# Designing a minibinder against a DUF2092 domain-containing protein

The target is a DUF2092 domain-containing protein from Ignavibacteria bacterium.

Target sequence: MSKKSIKLILKTLLLSVVFSGNAFSQIDSSAVSILDSMSSVVTSLESCSFELTTEYDIYNTRFGLVKHSDKANVYLKAPDKFFINREGDKGNKEFYYDGKTIYYYSKDNNQYASMSAPPTIMETIDSIQNEYGIEFPASDIFYPDLVDEMLSNSDNLAYLGLTNADNKECHHIAGTNNEFAYQVWIAADGSFLPVKMVIVYTGKAGSPQYEATFRNWILNPELQGTMFDFIIPAGATKIKIIKK

Starting binder sequence: DLEALEAELEALYRELVRSGASDDLDEYLERLEEILEKYRESADDEEAFERIAEMYRKRVNRLIAVLNGVKFKRKRFRESRFFRRLRRLFDDDD

Backbone model:
């Protein structure tokens, strides 16, 4: 047996031992602590604003995965007010929530709808998504049980160390289960604000992706209450959103 | 003072993070409750105090479970808000 053959056998054995030791318990406490810090900061805000850029895939039978994008300005005032100005591939839209009613306004068509809403932001987001299929991307970061949900649905969750995302030094976290692979970048400047999120739906053909980038966070700004009140524009036509 | 409470709770939490699985983890739960009792009677805003207390109880218990190697029980699909929303992100729904 040559010395080269012995070295190869030893290297192979060492690699096998290392992987066996770690393959069955893959929840990293550092990743958990960083995610908890992010969730604690975000859920404690009385108000905030940020810019959100999203890119996502939609399957098309002729072309496969087709990339779409949106940009939004988001304003939240806890517990019961939001304004979202959204533009992109799905049109130019505004959403106003005043604590009782959510208003949808299509800037492209000068059309609006109103729908009764529960008394809080998160209940309203859940209700509108469940009843009308209207999605508010990245709103899950404000859900107080996010970390519990990630832990109960992740086979692996790891801290990957420091990296750069969107010109910021970030904590880099990755998680997987049998349907998704996801990554979160969280600012390492002591703020613990989310910077970027990527979700890959590995359980679907083509592994479609969703990407969100958060920019220009303003924490606890003074937001005028009238910002959240919808005023019907001149000539606007009322429409009804079809329940799903 | 709720700021002082949060600072002590955060310091305890970060100590737990650094200690790893080799320490007596039950001691951290005792220290958590000692900090909470220290500030309970002086808290002007009882609702804010209880929100902070519940948040840190959840954070500390969660991290102790992770450090002890406890596997978290997978929620049923209908109960999992996060993964239900992830599935819907890729639906053709306008």
């Amino acid at each position: 047996m040559s010395k080269k053959s012995i070295k190869l056998i030893l290297k192979t054995l060492l690699l096998s031992v290392v992987f066996s030791g770690n393959a069955f318990s893959q929840i990293d406490s550092s990743a958990v602590s960083i995610l908890d810090s992010m969730s604690s900061v975000v859920t404690s805000l009385e108000s905030c604003s940020f810019e959100l850029t999203t890119e996502y895939d939609i399957y098309n039978t002729r072309f496969g995965l087709v990339k779409h994008s949106d940009k939004a300005n988001v304003y939240l005032k806890a517990p019961d007010k939001f304004f979202i100005n959204r533009e992109g591939d799905k049109g130019n839209k505004e959403f106003y929530y005043d604590g009782k009613t959510i208003y949808y306004y299509s800037k492209d068509n000068n059309q609006y709808a109103s729908m009764s809403a529960p008394p809080t932001i998160m209940e309203t987001i859940d209700s509108i998504q469940n009843e009308y299929g209207i999605e508010f991307p990245a709103s899950d970061i404000f859900y107080p049980d996010l970390v519990d949900e990630m832990l109960s649905n992740s086979d692996n969750l790891a801290y990957l160390g420091l990296t750069n995302a969107d010109n910021k030094e970030c904590h880099h976290i990755a998680g997987t289960n049998n349907e998704f692979a996801y990554q979160v970048w969280i600012a390492a400047d002591g703020s613990f604000l989310p910077v970027k999120m990527v979700i890959v739906y590995t359980g679907k053909a083509g592994s479609p992706q969703y990407e969100a980038t958060f920019r220009n966070w303003i924490l606890n700004p003074e937001l005028q209450g009238t910002m959240f009140d919808f005023i019907i524009p001149a000539g606007a036509t009322k429409i009804k959103i079809i329940k799903k | 003072d709720l700021e002082a409470l949060e600072a002590e709770l955060e310091a305890l939490y970060r100590e737990l993070v650094r200690s790893g699985a080799s320490d007596d983890l039950d001691e951290y739960l005792e220290r958590l409750e000692e900090i909470l009792e220290k500030y309970r009677e002086s808290a002007d805003d009882e609702e804010a105090f209880e929100r902070i207390a519940e948040m840190y109880r959840k954070r500390v218990n969660r991290l102790i479970a992770v450090l002890n190697g406890v596997k978290f029980k997978r929620k049923r699909f209908r109960e999992s808000r996060f993964f239900r929303r992830l599935r819907r992100l890729f639906d053709d729904d306008d």

All structures and binding outcomes here are computed predictions, not measurements.

## 1. R85H

Problem: R85H would impair predicted recognition of the target. True?

Solution: Not true; predicted recognition stays about steady. In the binder's fourth helix, Arg85 forms salt bridges with target Asp126 and Asp140 and hydrogen bonds with several neighbours. The shorter, mostly uncharged histidine holds only target Gln129, so that network appears dispensable. The starting design remains the best design so far.

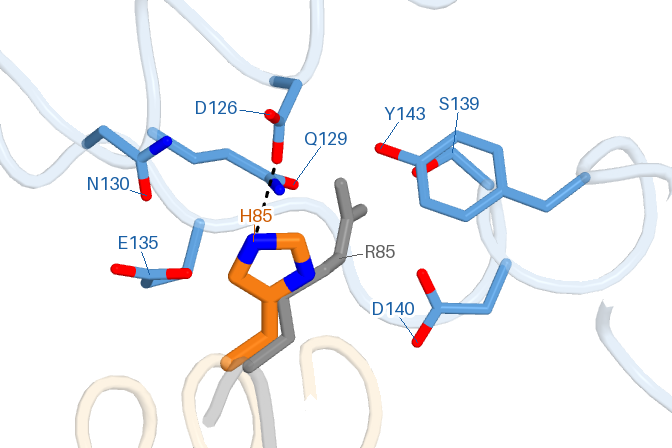
R85H near target Asp126, Gln129 and Asp140, with the old side chain gray, the new one orange and target residues blue. Each close-up shows one of several predicted models, with close polar atoms joined by dashes; the text follows the consensus of the predictions, so the two can differ.

## 2. G69L

Problem: Is complex formation predicted to be favoured or disfavoured by G69L?

Solution: Disfavoured, and the swap is dropped. Binder Gly69, in the loop after the third helix, has no lasting target contact, and the mutant cannot be placed reliably. Lost contacts do not explain this; the loop may need glycine's small size or backbone freedom.

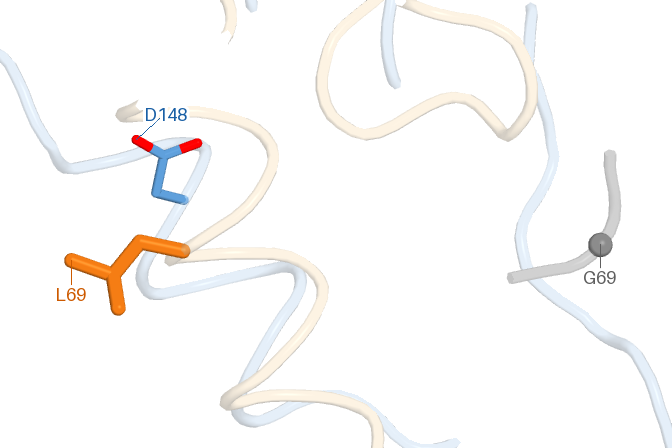
G69L laid onto the earlier pose, near target Asp148.

## 3. K73Y, K75N, R85K and F90N

Problem: How do K73Y, K75N, R85K and F90N together change predicted binding?

Solution: They leave it about as is and are not kept. Binder position 73 only grazes target Ser152 either way, while Asn75 gives up the salt bridge to target Glu149. Binder Lys85 still pairs with target Asp140. At binder position 90, asparagine trades phenylalanine's contacts with target Tyr201 and Tyr210 for hydrogen bonds to the backbone of target Asp57 and Tyr59. Gains and losses may cancel.

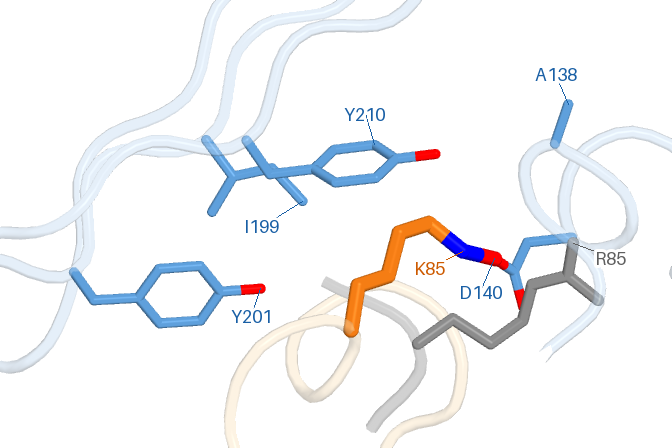
R85K near target Asp140, Tyr201 and Tyr210, with the old binder laid onto the new pose.

## 4. V17L, R81K, F90W and D91S

Problem: Is V17L with R81K, F90W and D91S a predicted gain-of-affinity combination?

Solution: No, predicted affinity is essentially unchanged, so the starting design stands. Binder Leu17 reaches target Ser29 as well as Ser33. Binder Lys81 keeps the salt bridge to target Asp126 but not Asp140. The larger ring of binder Trp90 rests against target Tyr59, Lys204 and Pro208, and Ser91 loses a faint contact with target Lys204.

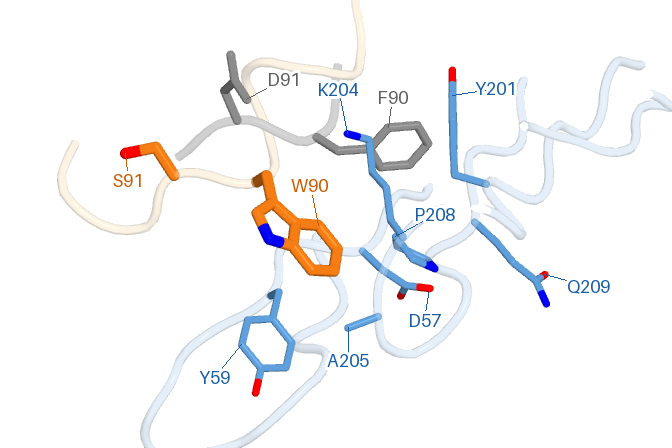
F90W and D91S near target Tyr59, Tyr201, Lys204 and Pro208.

## 5. L86V, R87N, F90T and D94E

Problem: Rate L86V, R87N, F90T and D94E together: helps, hurts, or neutral?

Solution: Neutral in the prediction, and none is kept. Binder Val86 leaves target Phe180 but meets Ile199, Tyr201 and Tyr210. Binder Asn87 exchanges a salt bridge with target Glu179 for hydrogen bonds to Tyr201 and Lys204. Binder Thr90 also bonds to target Lys204, and position 94 stays free. Position 90 seems tolerant, at least alongside other swaps.

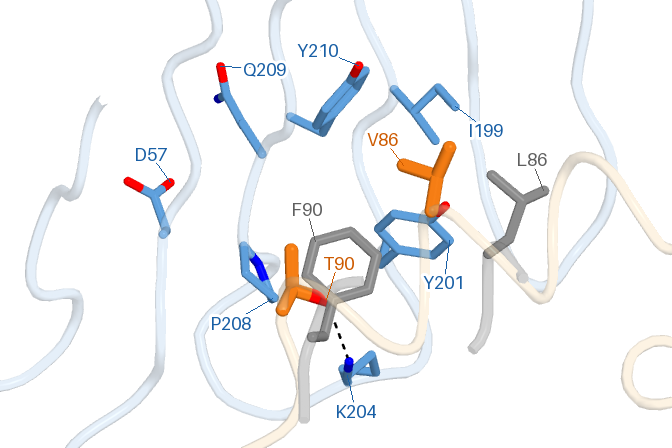
F90T and L86V near target Ile199, Tyr201, Lys204 and Tyr210.

## 6. F77L and D92G

Problem: F77L with D92G would impair predicted recognition. True?

Solution: Not true; predicted recognition improves, and this mutant becomes the best design so far. In the binder's long loop, Phe77 has no firm partner, whereas leucine settles against target Asn153, Asn177 and Glu179. In the tail, Gly92 brushes target Ile58, much as aspartate does. The leucine's fit is a plausible cause, but neither swap is tested alone.

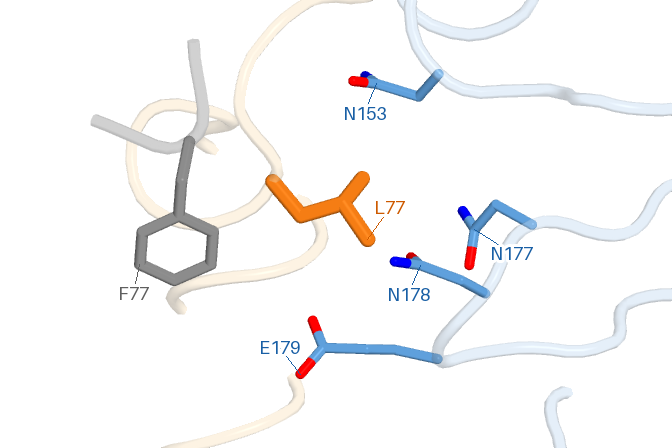
F77L near target Asn153, Asn177 and Glu179, with the old binder laid onto the new pose.

## 7. R59F, R81K, L86A and L89V

Problem: Do R59F, R81K, L86A and L89V together favour or disfavour the modelled complex?

Solution: They strongly disfavour it and are discarded. Before the swaps, binder Arg59 contacts target Asp36 and Ser37, and binder Arg81 pairs with target Asp140 and Asp145. Binder Leu86 covers target Phe180 and Ile199, while Leu89 meets target Tyr56 and Tyr210. The mutant has no reliable placement, and no single swap can be blamed.

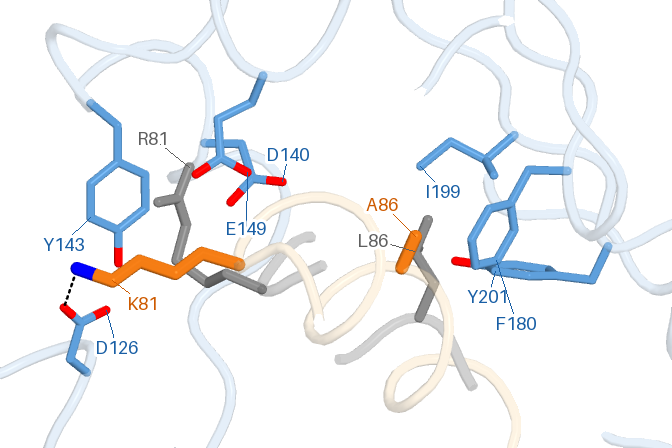
R81K and L86A near target Asp140, Tyr143, Phe180 and Ile199.

## 8. M55R

Problem: Explain how M55R changes predicted binding.

Solution: It erodes predicted binding and is not kept. In the binder's third helix, Met55 lies against target Ser40. Arginine keeps that contact and adds a hydrogen bond, but elsewhere binder Val70 leaves target Val17 and binder Lys75 loses a backbone bond to target Ser152. Perhaps a charge with no acidic partner costs more than the new bond returns.

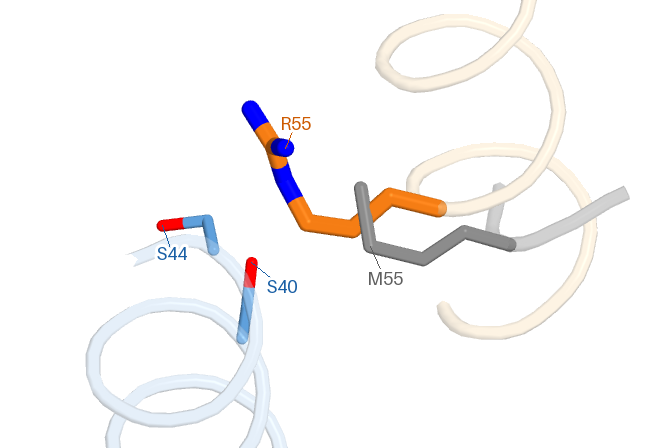
M55R near target Ser40 and Ser44.

## 9. K58R, L63M, S80N and R85H

Problem: Are K58R, L63M, S80N and R85H together expected to raise affinity?

Solution: Yes, predicted affinity improves greatly, making this the best design so far. Binder Arg58 reaches target Asp145 and the backbone of Pro144, where the lysine has no stable contact. Flexible binder Met63 extends from target Ser29 to Val32 and Ser33. Binder Asn80, whose amide can both donate and accept hydrogen bonds, engages target Ser152 and Asn153 as well as Glu149. Binder His85 again holds target Gln129. R85H alone is neutral earlier, so the other swaps probably contribute, in unknown shares.

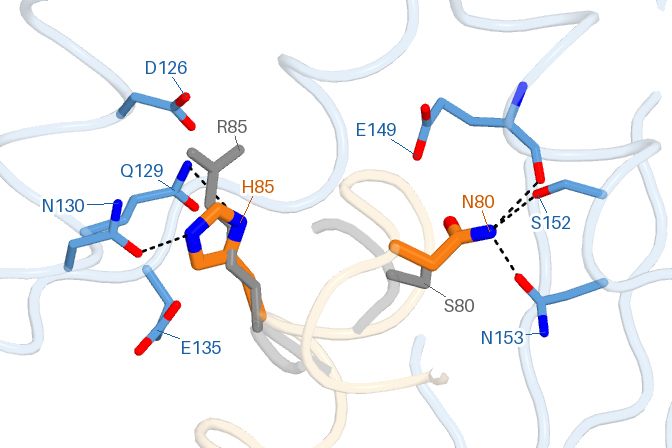
R85H and S80N near target Gln129, Glu149, Ser152 and Asn153.

## 10. L86A

Problem: Rate L86A: helps, hurts, or neutral?

Solution: It helps predicted binding and gives the new best design so far. Binder Leu86 touches target Pro137, Phe180, Ile199 and Tyr210. Alanine retains only Ile199, but binder His85 now moves against target Pro137 and Tyr210, suggesting that the smaller side chain makes room for it. The same swap appears in mutant 7, but with different companions and with arginine at position 85.

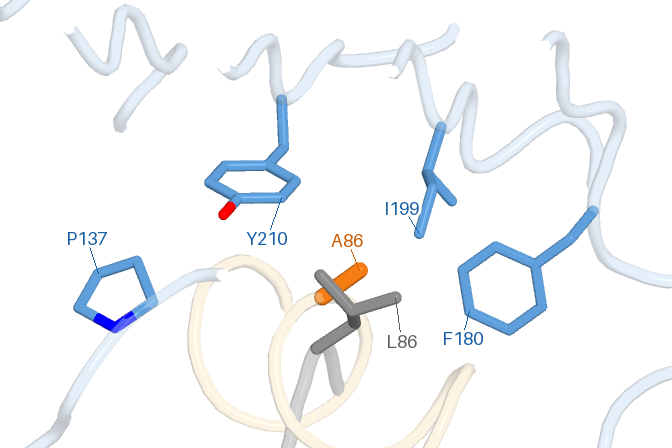
L86A near target Pro137, Phe180, Ile199 and Tyr210.

## 11. R62Q

Problem: R62Q would impair predicted recognition. True?

Solution: True; predicted recognition is severely impaired, and arginine stays. Binder Arg62 lies along target Val32, Val147 and Leu151 while forming salt bridges with Asp36 and Asp148. With the shorter, neutral glutamine, no trustworthy arrangement emerges. This site probably needs both length and positive charge.

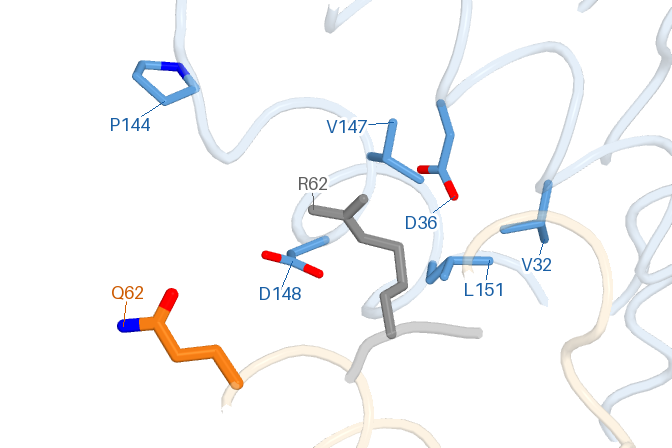
R62Q laid onto the earlier pose, near target Val32, Asp36, Asp148 and Leu151.

## 12. M63N and V66I

Problem: Is predicted complex formation favoured or disfavoured by M63N with V66I?

Solution: Strongly disfavoured, so both are dropped. Binder Asn63 offers a hydrogen bond to target Ser29 in place of methionine's spread across Ser29, Val32 and Ser33. Binder Ile66 keeps valine's contacts with target Ile27, Ser29 and Val32, but binder Arg62 slips off target Val32. Lost nonpolar contact or crowding by isoleucine could be responsible.

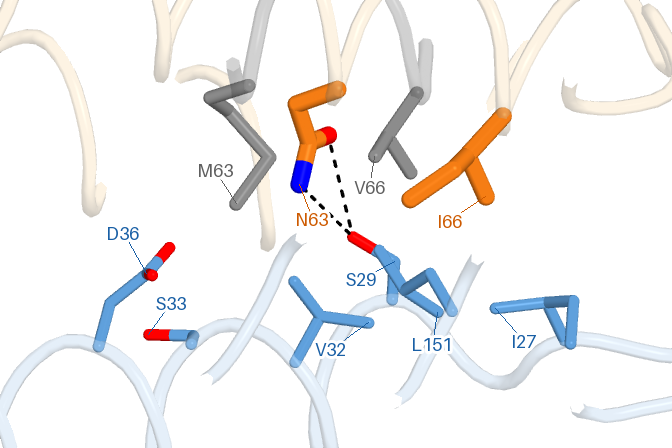
V66I and M63N near target Ile27, Ser29, Val32 and Ser33.

## 13. R14E, R59K, F72L and R74F

Problem: What do R14E, R59K, F72L and R74F together do to predicted binding?

Solution: They erode it sharply and are not carried forward. Binder Glu14 loses arginine's hydrogen bonds to target Ser33 and Ser37, while Lys59 preserves the contacts with target Asp36 and Ser40. Binder Leu72 no longer reaches target Leu151, and Phe74 trades a salt bridge with target Asp155 for contact with Asp148. The binder also shifts position. Shedding positive charge beside this acidic surface may contribute.

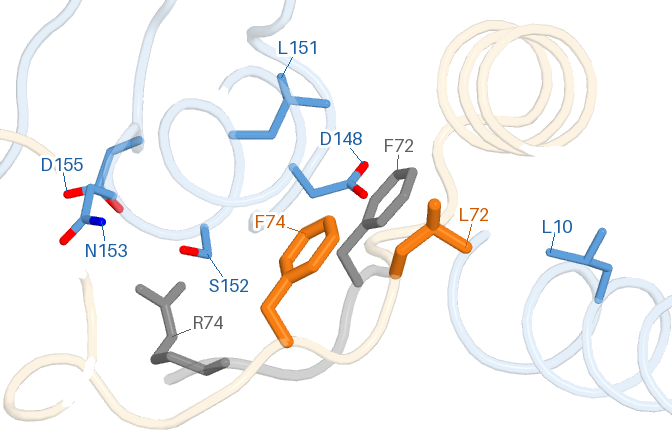
R74F and F72L near target Asp148, Leu151 and Asp155.

## 14. R51K and N80M

Problem: Is R51K with N80M a predicted gain-of-affinity pair?

Solution: No, it greatly reduces predicted affinity and is rejected. Binder Lys51 gains a hydrogen bond to the backbone of target Thr43. Binder Met80 touches target Glu149 and Asn153 but lacks asparagine's hydrogen bonds, and nearby binder Lys75 and Arg81 lose backbone bonds to the same patch. Position 80 is the likelier cause, though it is not isolated.

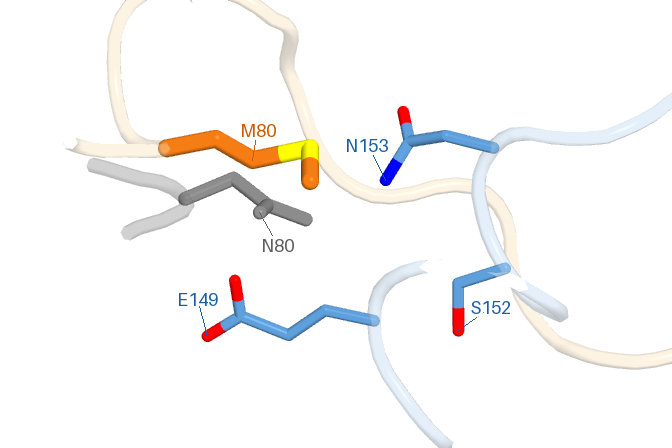
N80M near target Glu149, Ser152 and Asn153.

## 15. R58I and R59K

Problem: Rate R58I with R59K: helps, hurts, or neutral?

Solution: It hurts predicted binding badly, so both arginines stay. Binder Arg58 now pairs with target Asp148, which uncharged isoleucine cannot do. Binder Lys59 stays against target Asp36 but loses the hydrogen bond to Ser40. Every mutant that replaces Arg59 fares much worse, although each carries other swaps.

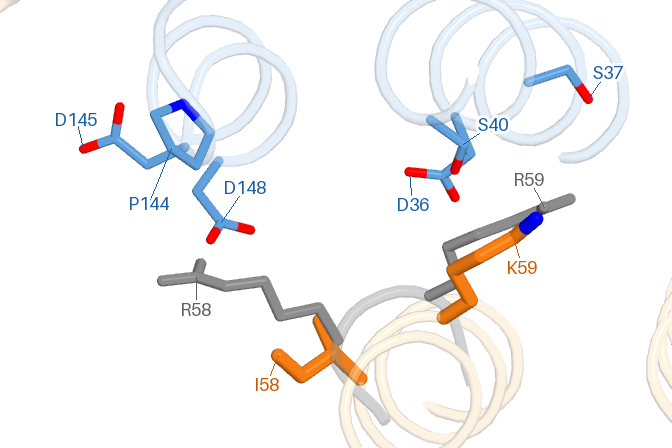
R59K and R58I near target Asp36, Ser40, Asp145 and Asp148.

## 16. L32A, L67K, R87L and D91N

Problem: L32A, L67K, R87L and D91N together would impair predicted recognition. True?

Solution: Not true; it holds about steady, and the best design so far stands. Binder position 32 stays off the target, and position 67 only skims target Ser29. Binder Leu87 gives up the salt bridge to target Glu179 and leans on Tyr201 and Lys204, both of which binder Asn91 largely releases. The new contacts may offset the lost ones.

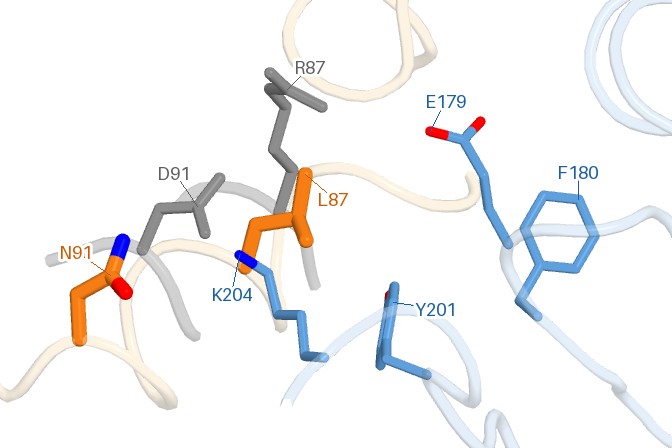
R87L and D91N near target Glu179, Tyr201 and Lys204.

## 17. D94S

Problem: Is the modelled complex favoured or disfavoured by D94S?

Solution: Neither; predicted formation is about the same, and the swap is not kept. The binder's terminal residue has no persistent target contact as aspartate or serine, which probably explains the indifference.

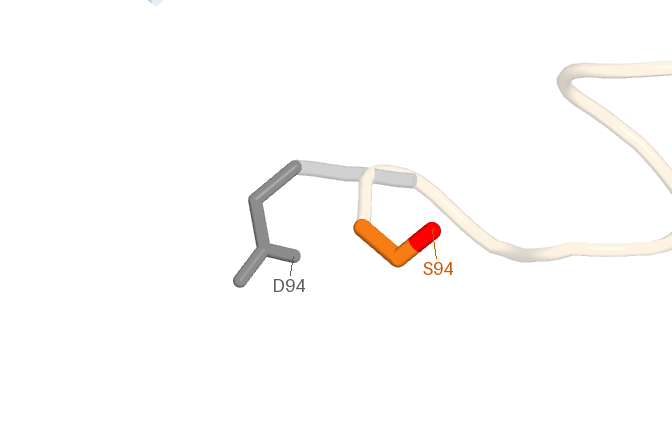
D94S with the old binder laid onto the new pose and no target residue close enough to draw.

## 18. R87Y

Problem: Explain briefly how R87Y changes predicted binding.

Solution: It boosts predicted binding, and the swap is kept. Binder Tyr87 forgoes the salt bridge to target Glu179 and rests against Phe180. Binder Lys73 and Arg81 also gain hydrogen bonds to target Ser152 and Tyr143, while binder Arg14 and Asn80 lose some. Asparagine and leucine at position 87 turn toward target Tyr201 and Lys204 in neutral mutants, so the aromatic pairing may be what counts.

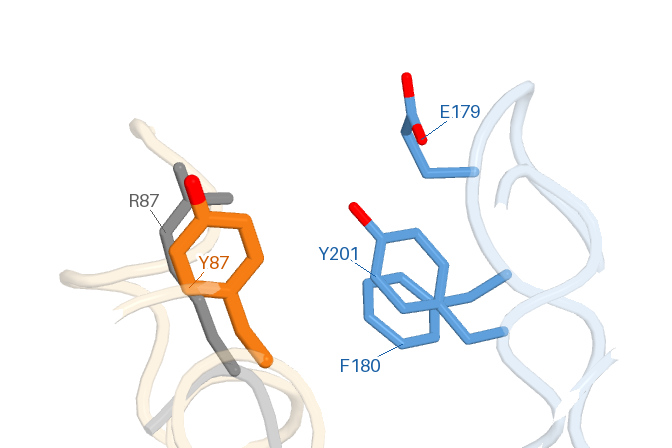
R87Y near target Glu179, Phe180 and Tyr201.

## What this target wants from a binder

Mutant 18 is the best design overall, with a confidently modelled interface and far better predicted binding than the start. It carries K58R, L63M, F77L, S80N, R85H, L86A, R87Y and D92G.

Final binder sequence: DLEALEAELEALYRELVRSGASDDLDEYLERLEEILEKYRESADDEEAFERIAEMYRRRVNRMIAVLNGVKFKRKRLRENRFFRHAYRLFDGDD

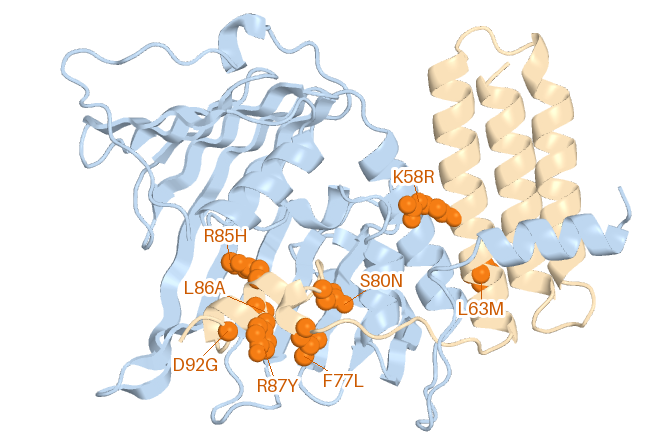
The whole final complex, with the target pale blue, the binder pale orange and side chains that differ from the start as orange spheres.

On the binder's third helix, the predictions favour long, positive side chains facing target Asp36 and Asp148. Arg62 has the clearest support, while the case for Arg58 and Arg59 rests on combined swaps. Beside them, nonpolar Met63 and Val66 cover the patch around target Ser29 and Val32, and Met55 suits target Ser40 better than arginine does.

In the binder's long loop, the favoured design keeps Gly69, sets Phe72 against target Leu151 and pairs Arg74 with target Asp155. Leu77 and hydrogen-bonding Asn80 meet the surface around target Asn153. Apart from Gly69, these too are tested only in groups.

Around the fourth helix, binder Phe82, Phe83 and Leu89 lie on a largely aromatic target surface. Here the predictions favour a small residue at binder position 86 next to His85, and tyrosine at 87 against target Phe180. Binder positions 90 and 94 appear forgiving.

The predictions argue against shortening and neutralising binder Arg62, putting bulk at 69 or placing arginine at 55. More tentatively, they warn against a short polar residue at binder position 63, a nonpolar one at 58 or 80, and stripping positive charge from the side that faces the target's acidic helices.